Researcher: The target is a STAS/SEC14 domain-containing protein from Pontibacter: MTKIAELTSATGKTFLTIAYDAANNWIYNNWIGYVSPENVKLGSIAVLEAFQTHQTPYGLNDNQELVGRWDEAVDWIEQVWMPQAAAAGLRCYAHVTNQESFAAASAAEMESRTNGLFQMRIFGDMDSAKTWLKECQKSES

The starting nanobody, numbered sequentially along its chain, is: QLQLVESGGGLVQAGGSMRLSCAASRNISDDIMGWHRQAPGKQRELVAKIYEDDTDYADSVKGRFTISRDNTKNTVYLQMNSLKVEDTAVYYCAAYDDDTSERYWGQGTQVTVSS

Predicted structure:
């Protein structure tokens, strides 16, 4: 994978890396440690720019090493970021998380959060997420 | 380049307590450390994570389990209280090295909670 960006907090800790996976043609985001609500916004904007630059409609958002929850940022992501990502051409966005509350979410519930702008699904492991993205790529015909 | 060795597992009665330890082969103060578990027939799931002073817990263990670490001993702990039969699993210590973007796993320790 080719690194696109590395974002650091005010204390100098990397909280997000963004890479292009040329073999699979998707943007890979790795969120690391604690991420403040402000840095969630800054990182999400950088992810949007990566989609625009590489012109891929597929993303893999890795939250496995995230510590804490983004409850304060969810409204901004749903109301501001998601419409902008759809306008940039995002079609399929997979989230990987270790949090139990996401493991019970249905595909229909996740799709309703995007208002049909693009497909989004949450997975408990990387292999399932990658398999779904590959299926999404094949169904583009 | 990082070895993790879990200890402290075994058999315990429901309602009991147990403490797991994970000894690391190097300083882990800058790593994201965690405990995961895998019950028979289930996928491995997160139990707890610790990074610096920040912690996070699976909803199923919140209020019962506590992750902590002693950086002077390169050791991570999981204190498990009010144990339930559903907590029966192999428990794995995990580390994420931010510098190399590599994940490391221990071999696991069995925890069995009897009714």
């Amino acid at each position: 994978m080719t690194k696109i960006a590395e974002l650091t907090s005010a204390t100098g800790k990397t909280f997000l890396t963004i890479a292009y996976d040329a073999a699979n043609n998707w943007i890979y985001n790795n969120w690391i440690g604690y991420v403040s609500p402000e840095n969630v916004k800054l990182g999400s904007i950088a992810v949007l720019e990566a989609f625009q630059t590489h012109q891929t409609p597929y993303g893999l958002n890795d939250n496995q090493e995230l510590v804490g929850r983004w409850d304060e940022a969810v409204d901004w992501i749903e109301q501001v970021w998601m419409p902008q990502a759809a306008a940039a051409g995002l079609r399929c966005y997979a989230h990987v998380t270790n949090q139990e509350s996401f493991a019970a979410a249905s595909a229909a519930e996740m799709e309703s959060r995007t208002n049909g702008l693009f497909q989004m699904r949450i997975f408990g492991d990387m292999d399932s997420a990658k398999t779904w993205l590959k299926e999404c790529q094949k169904s583009e015909s | 380049q990082l070895q993790l060795v879990e200890s402290g597992g075994g058999l315990v009665q429901a309602g009991g307590s147990m403490r797991l330890s994970c000894a690391a082969s190097r300083n882990i103060s800058d790593d994201i450390m965690g405990w995961h578990r895998q019950a028979p027939g289930k996928q491995r799931e997160l139990v707890a994570k610790i990074y610096e002073d920040d912690t996070d817990y699976a909803d199923s263990v919140k209020g019962r389990f506590t992750i902590s670490r002693d950086n002077t001993k390169n050791t991570v702990y999981l204190q498990m209280n009010s144990l339930k039969v559903e907590d029966t699993a192999v428990y794995y210590c995990a580390a994420y090295d931010d510098d190399t973007s590599e994940r490391y796993w221990g071999q696991g320790t069995q925890v069995t909670v009897s009714s």

Modeller: All structures and binding changes here are computed by a model, not measured.

Researcher: What does R to E at position 103, in the binder's CDR3, do?

Modeller: It is predicted to weaken binding greatly. R103 forms salt bridges with target D62 and E65 and lies against Q64 and E65. Glutamate brings a negative charge to that acidic patch, so repulsion probably explains why the model cannot place this variant reliably.

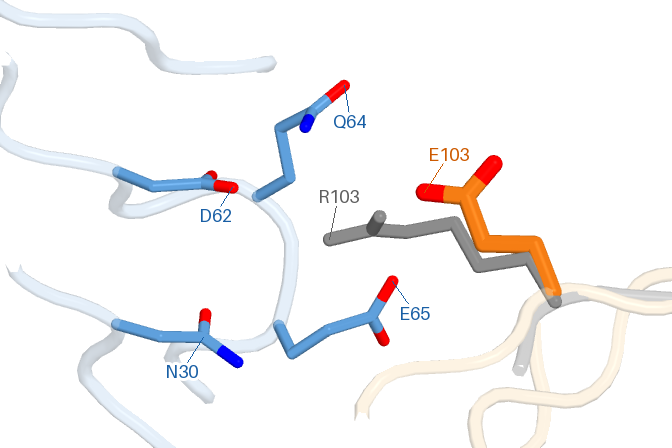
R to E at position 103, overlaid on the earlier pose, with the old side chain gray, the new one orange and target N30, D62, Q64 and E65 blue. Dashes in these pictures mark polar contacts in a single prediction; the discussion ignores those that don't recur across predictions.

Researcher: And Y to N at position 51, in CDR2?

Modeller: Computed binding goes down sharply. Y51 rests against target G33, where the absence of a side chain lets a ring approach the backbone. Asparagine is smaller and more polar, and may be unable to cover that surface. No dependable complex emerges.

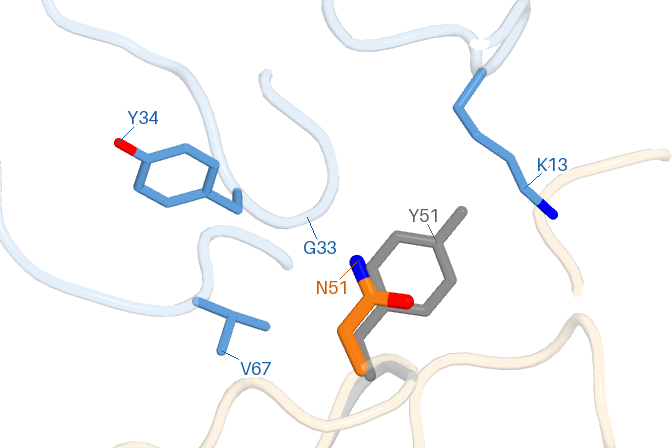
Y to N at position 51, superimposed on the earlier pose near target K13, G33, Y34 and V67.

Researcher: How about R to D at position 103?

Modeller: This variant is far less likely to bind, by the model, and its placement is uncertain. Like glutamate, aspartate cannot replace arginine's salt bridges to target D62 and E65, and its shorter reach apparently offers no relief.

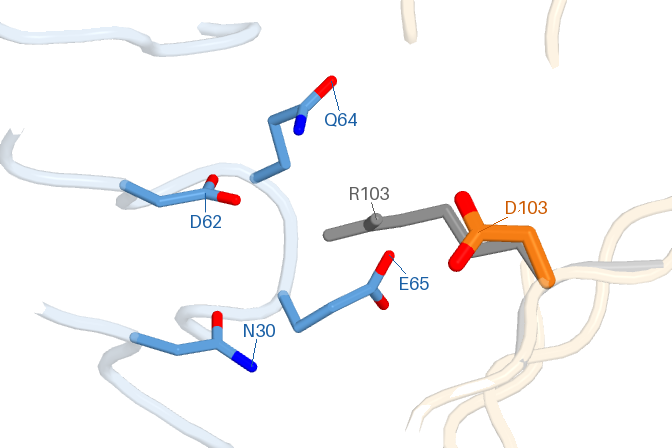
R to D at position 103, set on the earlier pose beside target N30, D62, Q64 and E65.

Researcher: What about Y to V at position 51?

Modeller: It is predicted to destabilize the complex severely, leaving no trustworthy arrangement. Valine is nonpolar, but short and branched. That suggests the surface at target G33 needs tyrosine's reach or flat shape, beyond hydrophobicity alone.

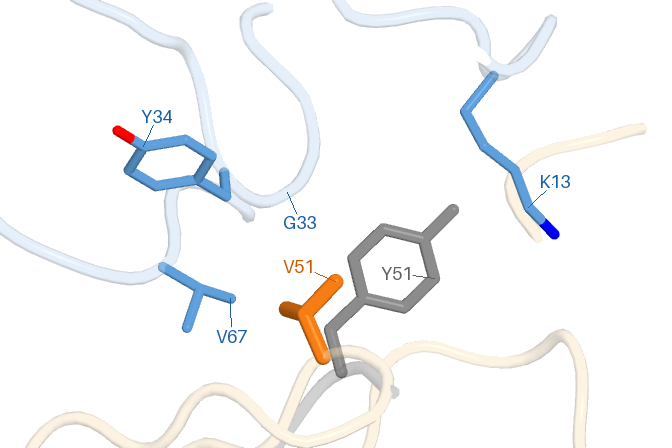
Y to V at position 51, overlaid on the earlier pose with target K13, G33, Y34 and V67.

Researcher: In CDR3, what happens with Y to F at position 96?

Modeller: Computed binding goes down. Y96 hydrogen-bonds to target N30 and leans on E65. Phenylalanine keeps the E65 contact and adds one with target I32, but lacks the hydroxyl for the hydrogen bond. That may contribute, as may binder D54 losing its contact with target Y34.

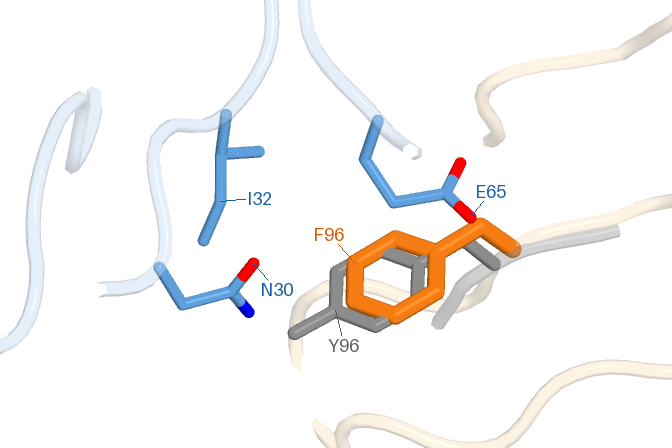
Y to F at position 96, with target N30, I32 and E65.

Researcher: Suppose two CDR3 replacements come together, D to K at position 98 and R to S at position 103?

Modeller: The pair is predicted to weaken binding greatly, and yields no reliable structure. D98 only grazes target I32, whereas R103 pairs with target D62 and E65. Losing those salt bridges is a plausible cause, but the two effects cannot be separated.

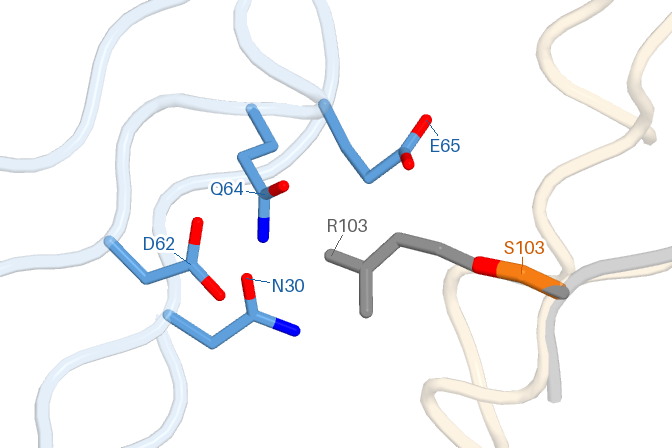
R to S at position 103, placed on the earlier pose near target N30, D62, Q64 and E65.

Researcher: How does Y to N at position 96 fare?

Modeller: Computed binding falls steeply, and the model settles on no clear placement. Asparagine can form hydrogen bonds, but is probably too short to reach target N30 or cover E65 as the ring does.

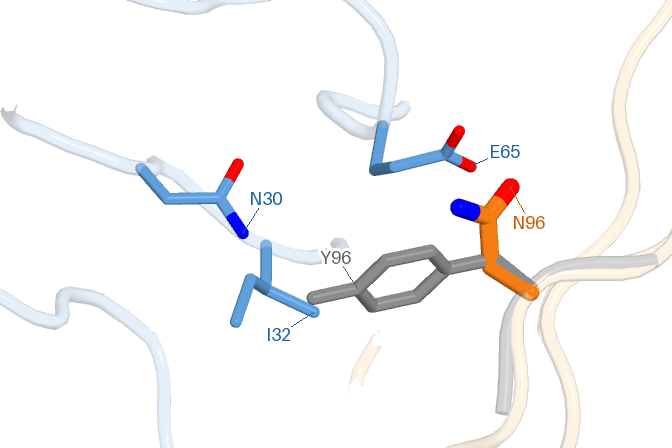
Y to N at position 96, superimposed on the earlier pose with target N30, I32 and E65.

Researcher: And R to K at position 103?

Modeller: Predicted binding is essentially unchanged, so the starting nanobody remains the best design so far. Lysine keeps the salt bridge to target E65, without arginine's D62 bridge or packing. Elsewhere, target R69 loses both a salt bridge with binder D59 and a like-charge encounter with binder K62, which may offset each other. Keeping the positive charge seems sufficient here.

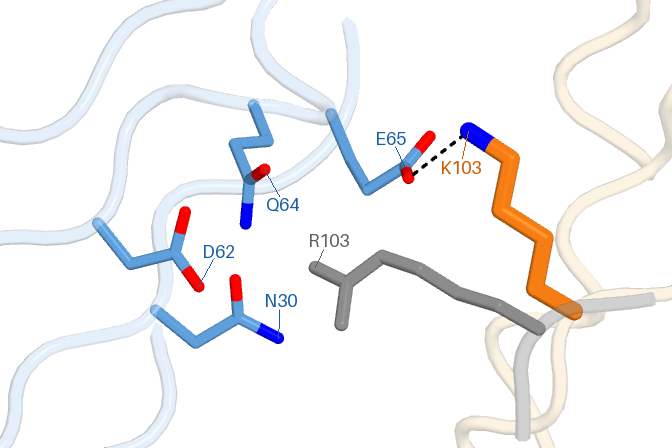
R to K at position 103, beside target N30, D62, Q64 and E65.

Researcher: What does I to V at position 32, in the binder's CDR1, do?

Modeller: It is predicted to strengthen binding, and becomes the best design so far. Isoleucine presses against target E65, while valine, one carbon smaller, only brushes target I32, G33, E65 and V67. Binder D59 and K62 again lose their interactions with target R69. The smaller residue may let its neighbours settle better, though the contacts do not clearly explain the gain.

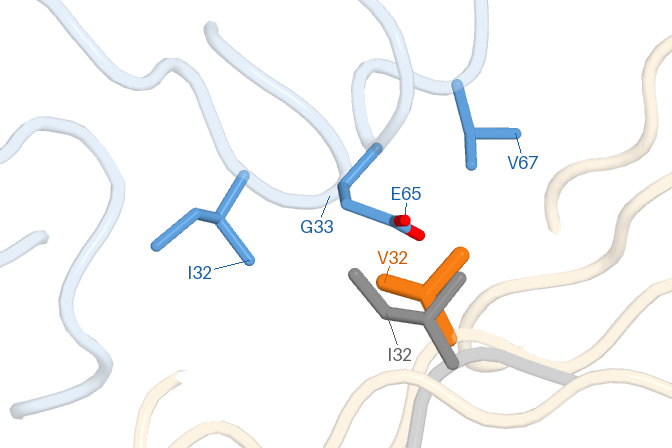
I to V at binder position 32, among target I32, G33, E65 and V67.

Researcher: With that valine in place, what comes of Y to N at position 51?

Modeller: Once more, the variant is far less likely to bind, by the model. Y51 now lies across target G33, Y34 and V67. Asparagine presumably cannot fill that broad patch, and no credible bound arrangement appears.

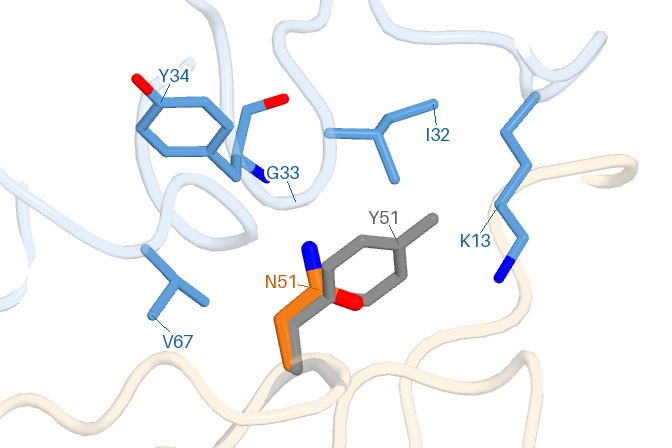
Y to N at position 51, overlaid on the earlier pose with target K13, I32, G33, Y34 and V67.

Researcher: What about Y to T at position 57, in CDR2, together with D to S at position 98?

Modeller: Together they are predicted to stabilize the complex, and both carry forward. Y57 only skims target Q99, and threonine makes no consistent contact. D98 is in marginal contact with target T14 and I32, while serine sits against I32. A small neutral residue may suit that hydrophobic neighbour better than a charge does, but neither replacement can be credited alone.

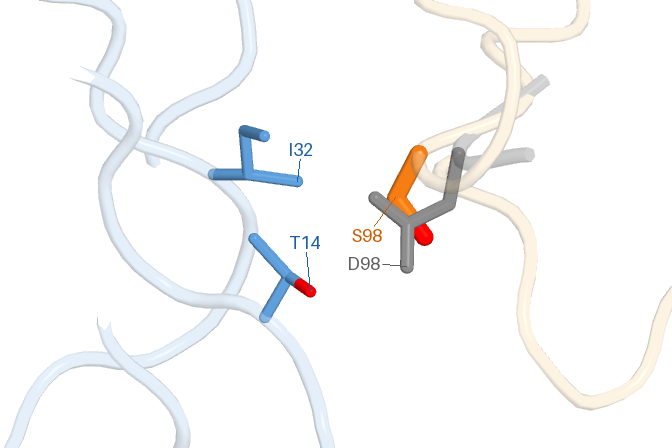
D to S at position 98, next to target T14 and I32.

Researcher: How does R to N at position 103 compare with that design?

Modeller: Computed binding drops a long way, with no dependable placement. A neutral amide cannot reproduce arginine's salt bridges to target D62 and E65. This suggests that simply removing the positive charge is costly, even without adding a negative one.

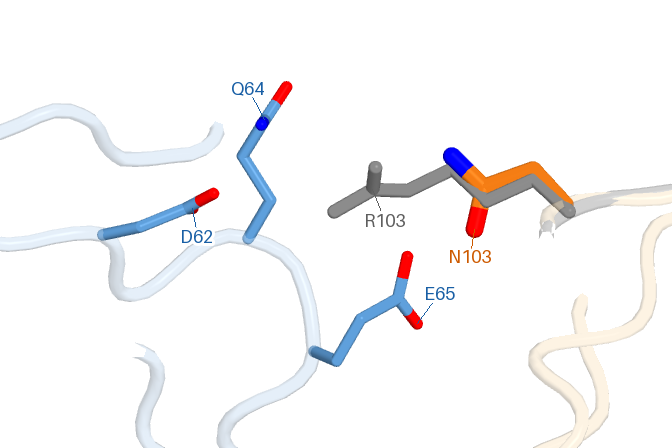
R to N at position 103, set on the earlier pose near target D62, Q64 and E65.

Researcher: And V to L at binder position 32?

Modeller: Leucine is predicted to destabilize the complex severely. Valine makes light contact with target I32, G33, E65 and V67, while the leucine variant has no reliable fit. Isoleucine is the same size as leucine and is tolerated in the starting design, so shape may matter: valine and isoleucine both branch next to the backbone, and leucine farther out.

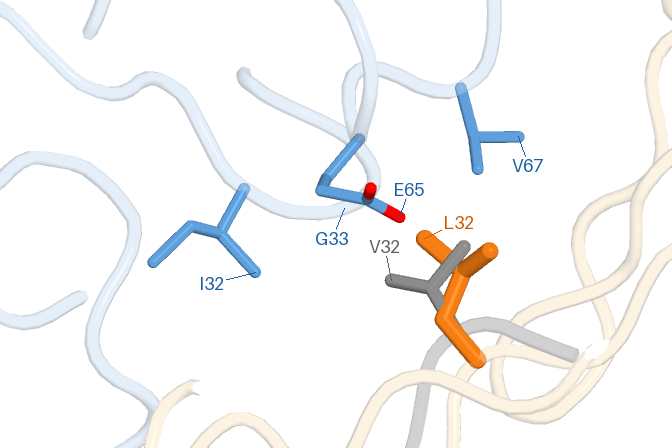
V to L at binder position 32, with target I32, G33, E65 and V67.

Researcher: What does R to K at position 103 do in the best design so far?

Modeller: This time computed binding goes up, and lysine is kept. Arginine bridges to target D62 and E65, and lysine to E65 alone, so the contacts do not account for the gain. The same replacement is neutral in the starting design, which suggests its value depends on the changes at positions 32, 57 or 98.

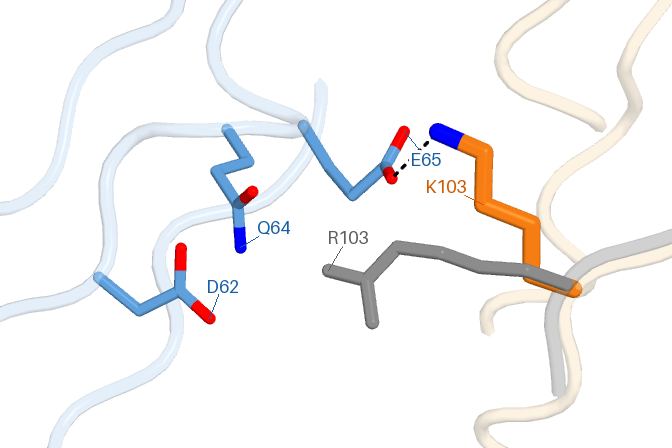
R to K at position 103, near target D62, Q64 and E65.

Researcher: In CDR2, how about D to F at position 56?

Modeller: That makes the nanobody much less likely to bind, by the model. D56 tucks against target V67 and hydrogen-bonds to the backbone of G68. Phenylalanine cannot make that bond and may crowd the loop, though the variant's geometry is too uncertain to tell.

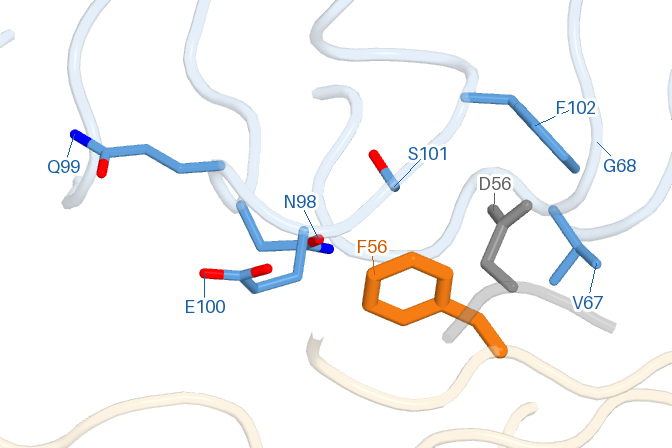
D to F at position 56, superimposed on the earlier pose with target V67, G68, N98, Q99, E100, S101 and F102.

Researcher: And D to Y at position 54, in the same loop?

Modeller: It is predicted to strengthen binding, giving a new best design so far. Both residues lie against target Y34. The partner is the same, but an aromatic ring probably offers it a broader surface and avoids the cost of partly burying a charge.

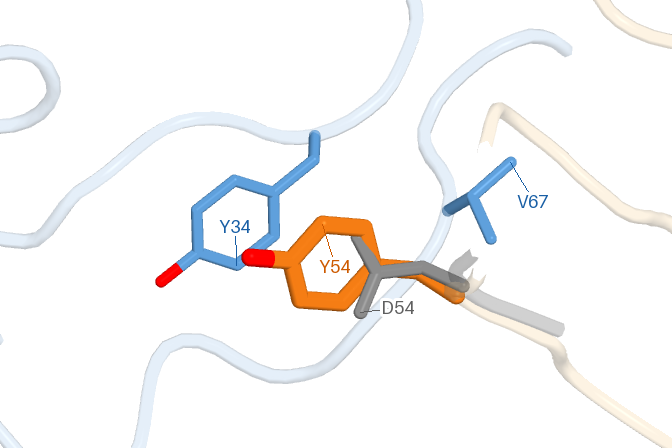
D to Y at position 54, beside target Y34 and V67.

Researcher: What follows from Y to W at position 96?

Modeller: Computed binding stays about level, so tyrosine remains. Tryptophan keeps the contacts with target I32 and E65, but the hydrogen bond to N30 goes, as does binder S98's contact with target I32. The larger ring may compensate in a way phenylalanine's does not, so that hydrogen bond appears dispensable.

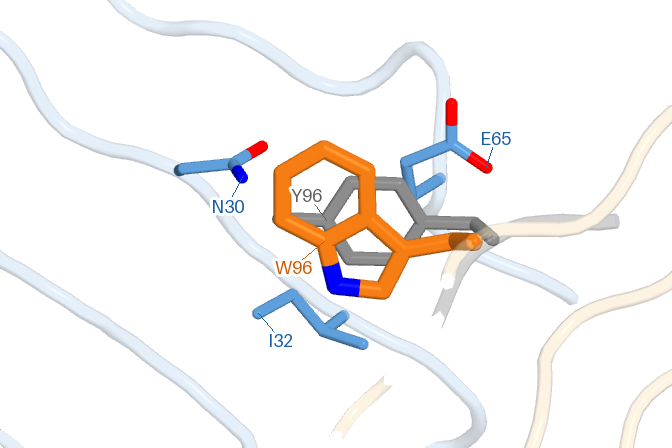
Y to W at position 96, with target N30, I32 and E65.

Researcher: How about Y to L at position 51?

Modeller: It is predicted to weaken binding greatly, and is not kept. Tyrosine spans target G33, Y34 and V67, whereas leucine reaches only G33. Binder D56 gains contact with target G68, and binder S98 loses contact with target I32. Even a sizeable aliphatic residue seems a poor substitute for this ring.

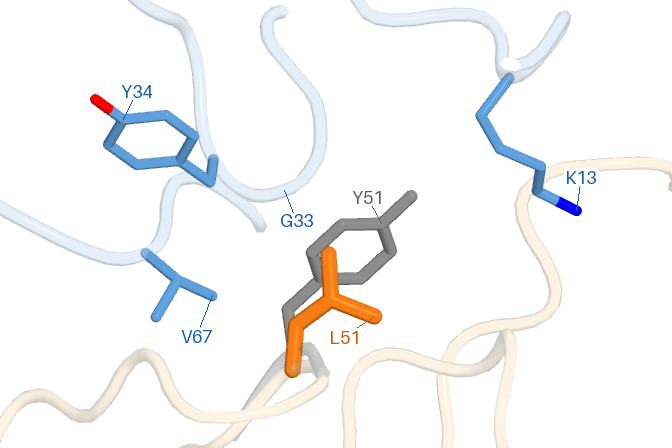
Y to L at position 51, near target K13, G33, Y34 and V67.

Researcher: Which design is best overall?

Modeller: The one carrying V32, Y54, T57, S98 and K103. It is predicted to bind far better than the start, with a confidently modelled interface. Its sequence is: QLQLVESGGGLVQAGGSMRLSCAASRNISDDVMGWHRQAPGKQRELVAKIYEDYTDTADSVKGRFTISRDNTKNTVYLQMNSLKVEDTAVYYCAAYDSDTSEKYWGQGTQVTVSS

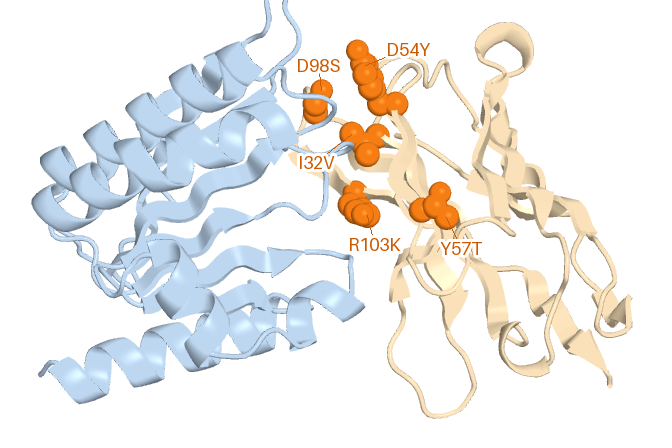
The whole final complex, with the target pale blue, the binder pale orange and the side chains that differ from the start as orange spheres.

Researcher: So what does this target want from a binder?

Modeller: The predictions favor a positive charge at binder position 103 facing target E65, with lysine preferred in the later design. They favor tyrosine at 51 across target G33, Y34 and V67, tyrosine at 54 against target Y34, and tyrosine or tryptophan at 96 over target I32 and E65. Compact residues suit the other sites: valine at 32, aspartate at 56 for the target's G68 backbone, and T57 with S98 as a pair.

Binder D30 and E52 also form salt bridges with target K13, and binder K49 hydrogen-bonds to the backbone of target Q64 and L66, though no variant tests them. The predictions argue against acidic or neutral residues at 103, smaller nonaromatic ones at 51, phenylalanine or asparagine at 96, leucine at 32 and phenylalanine at 56.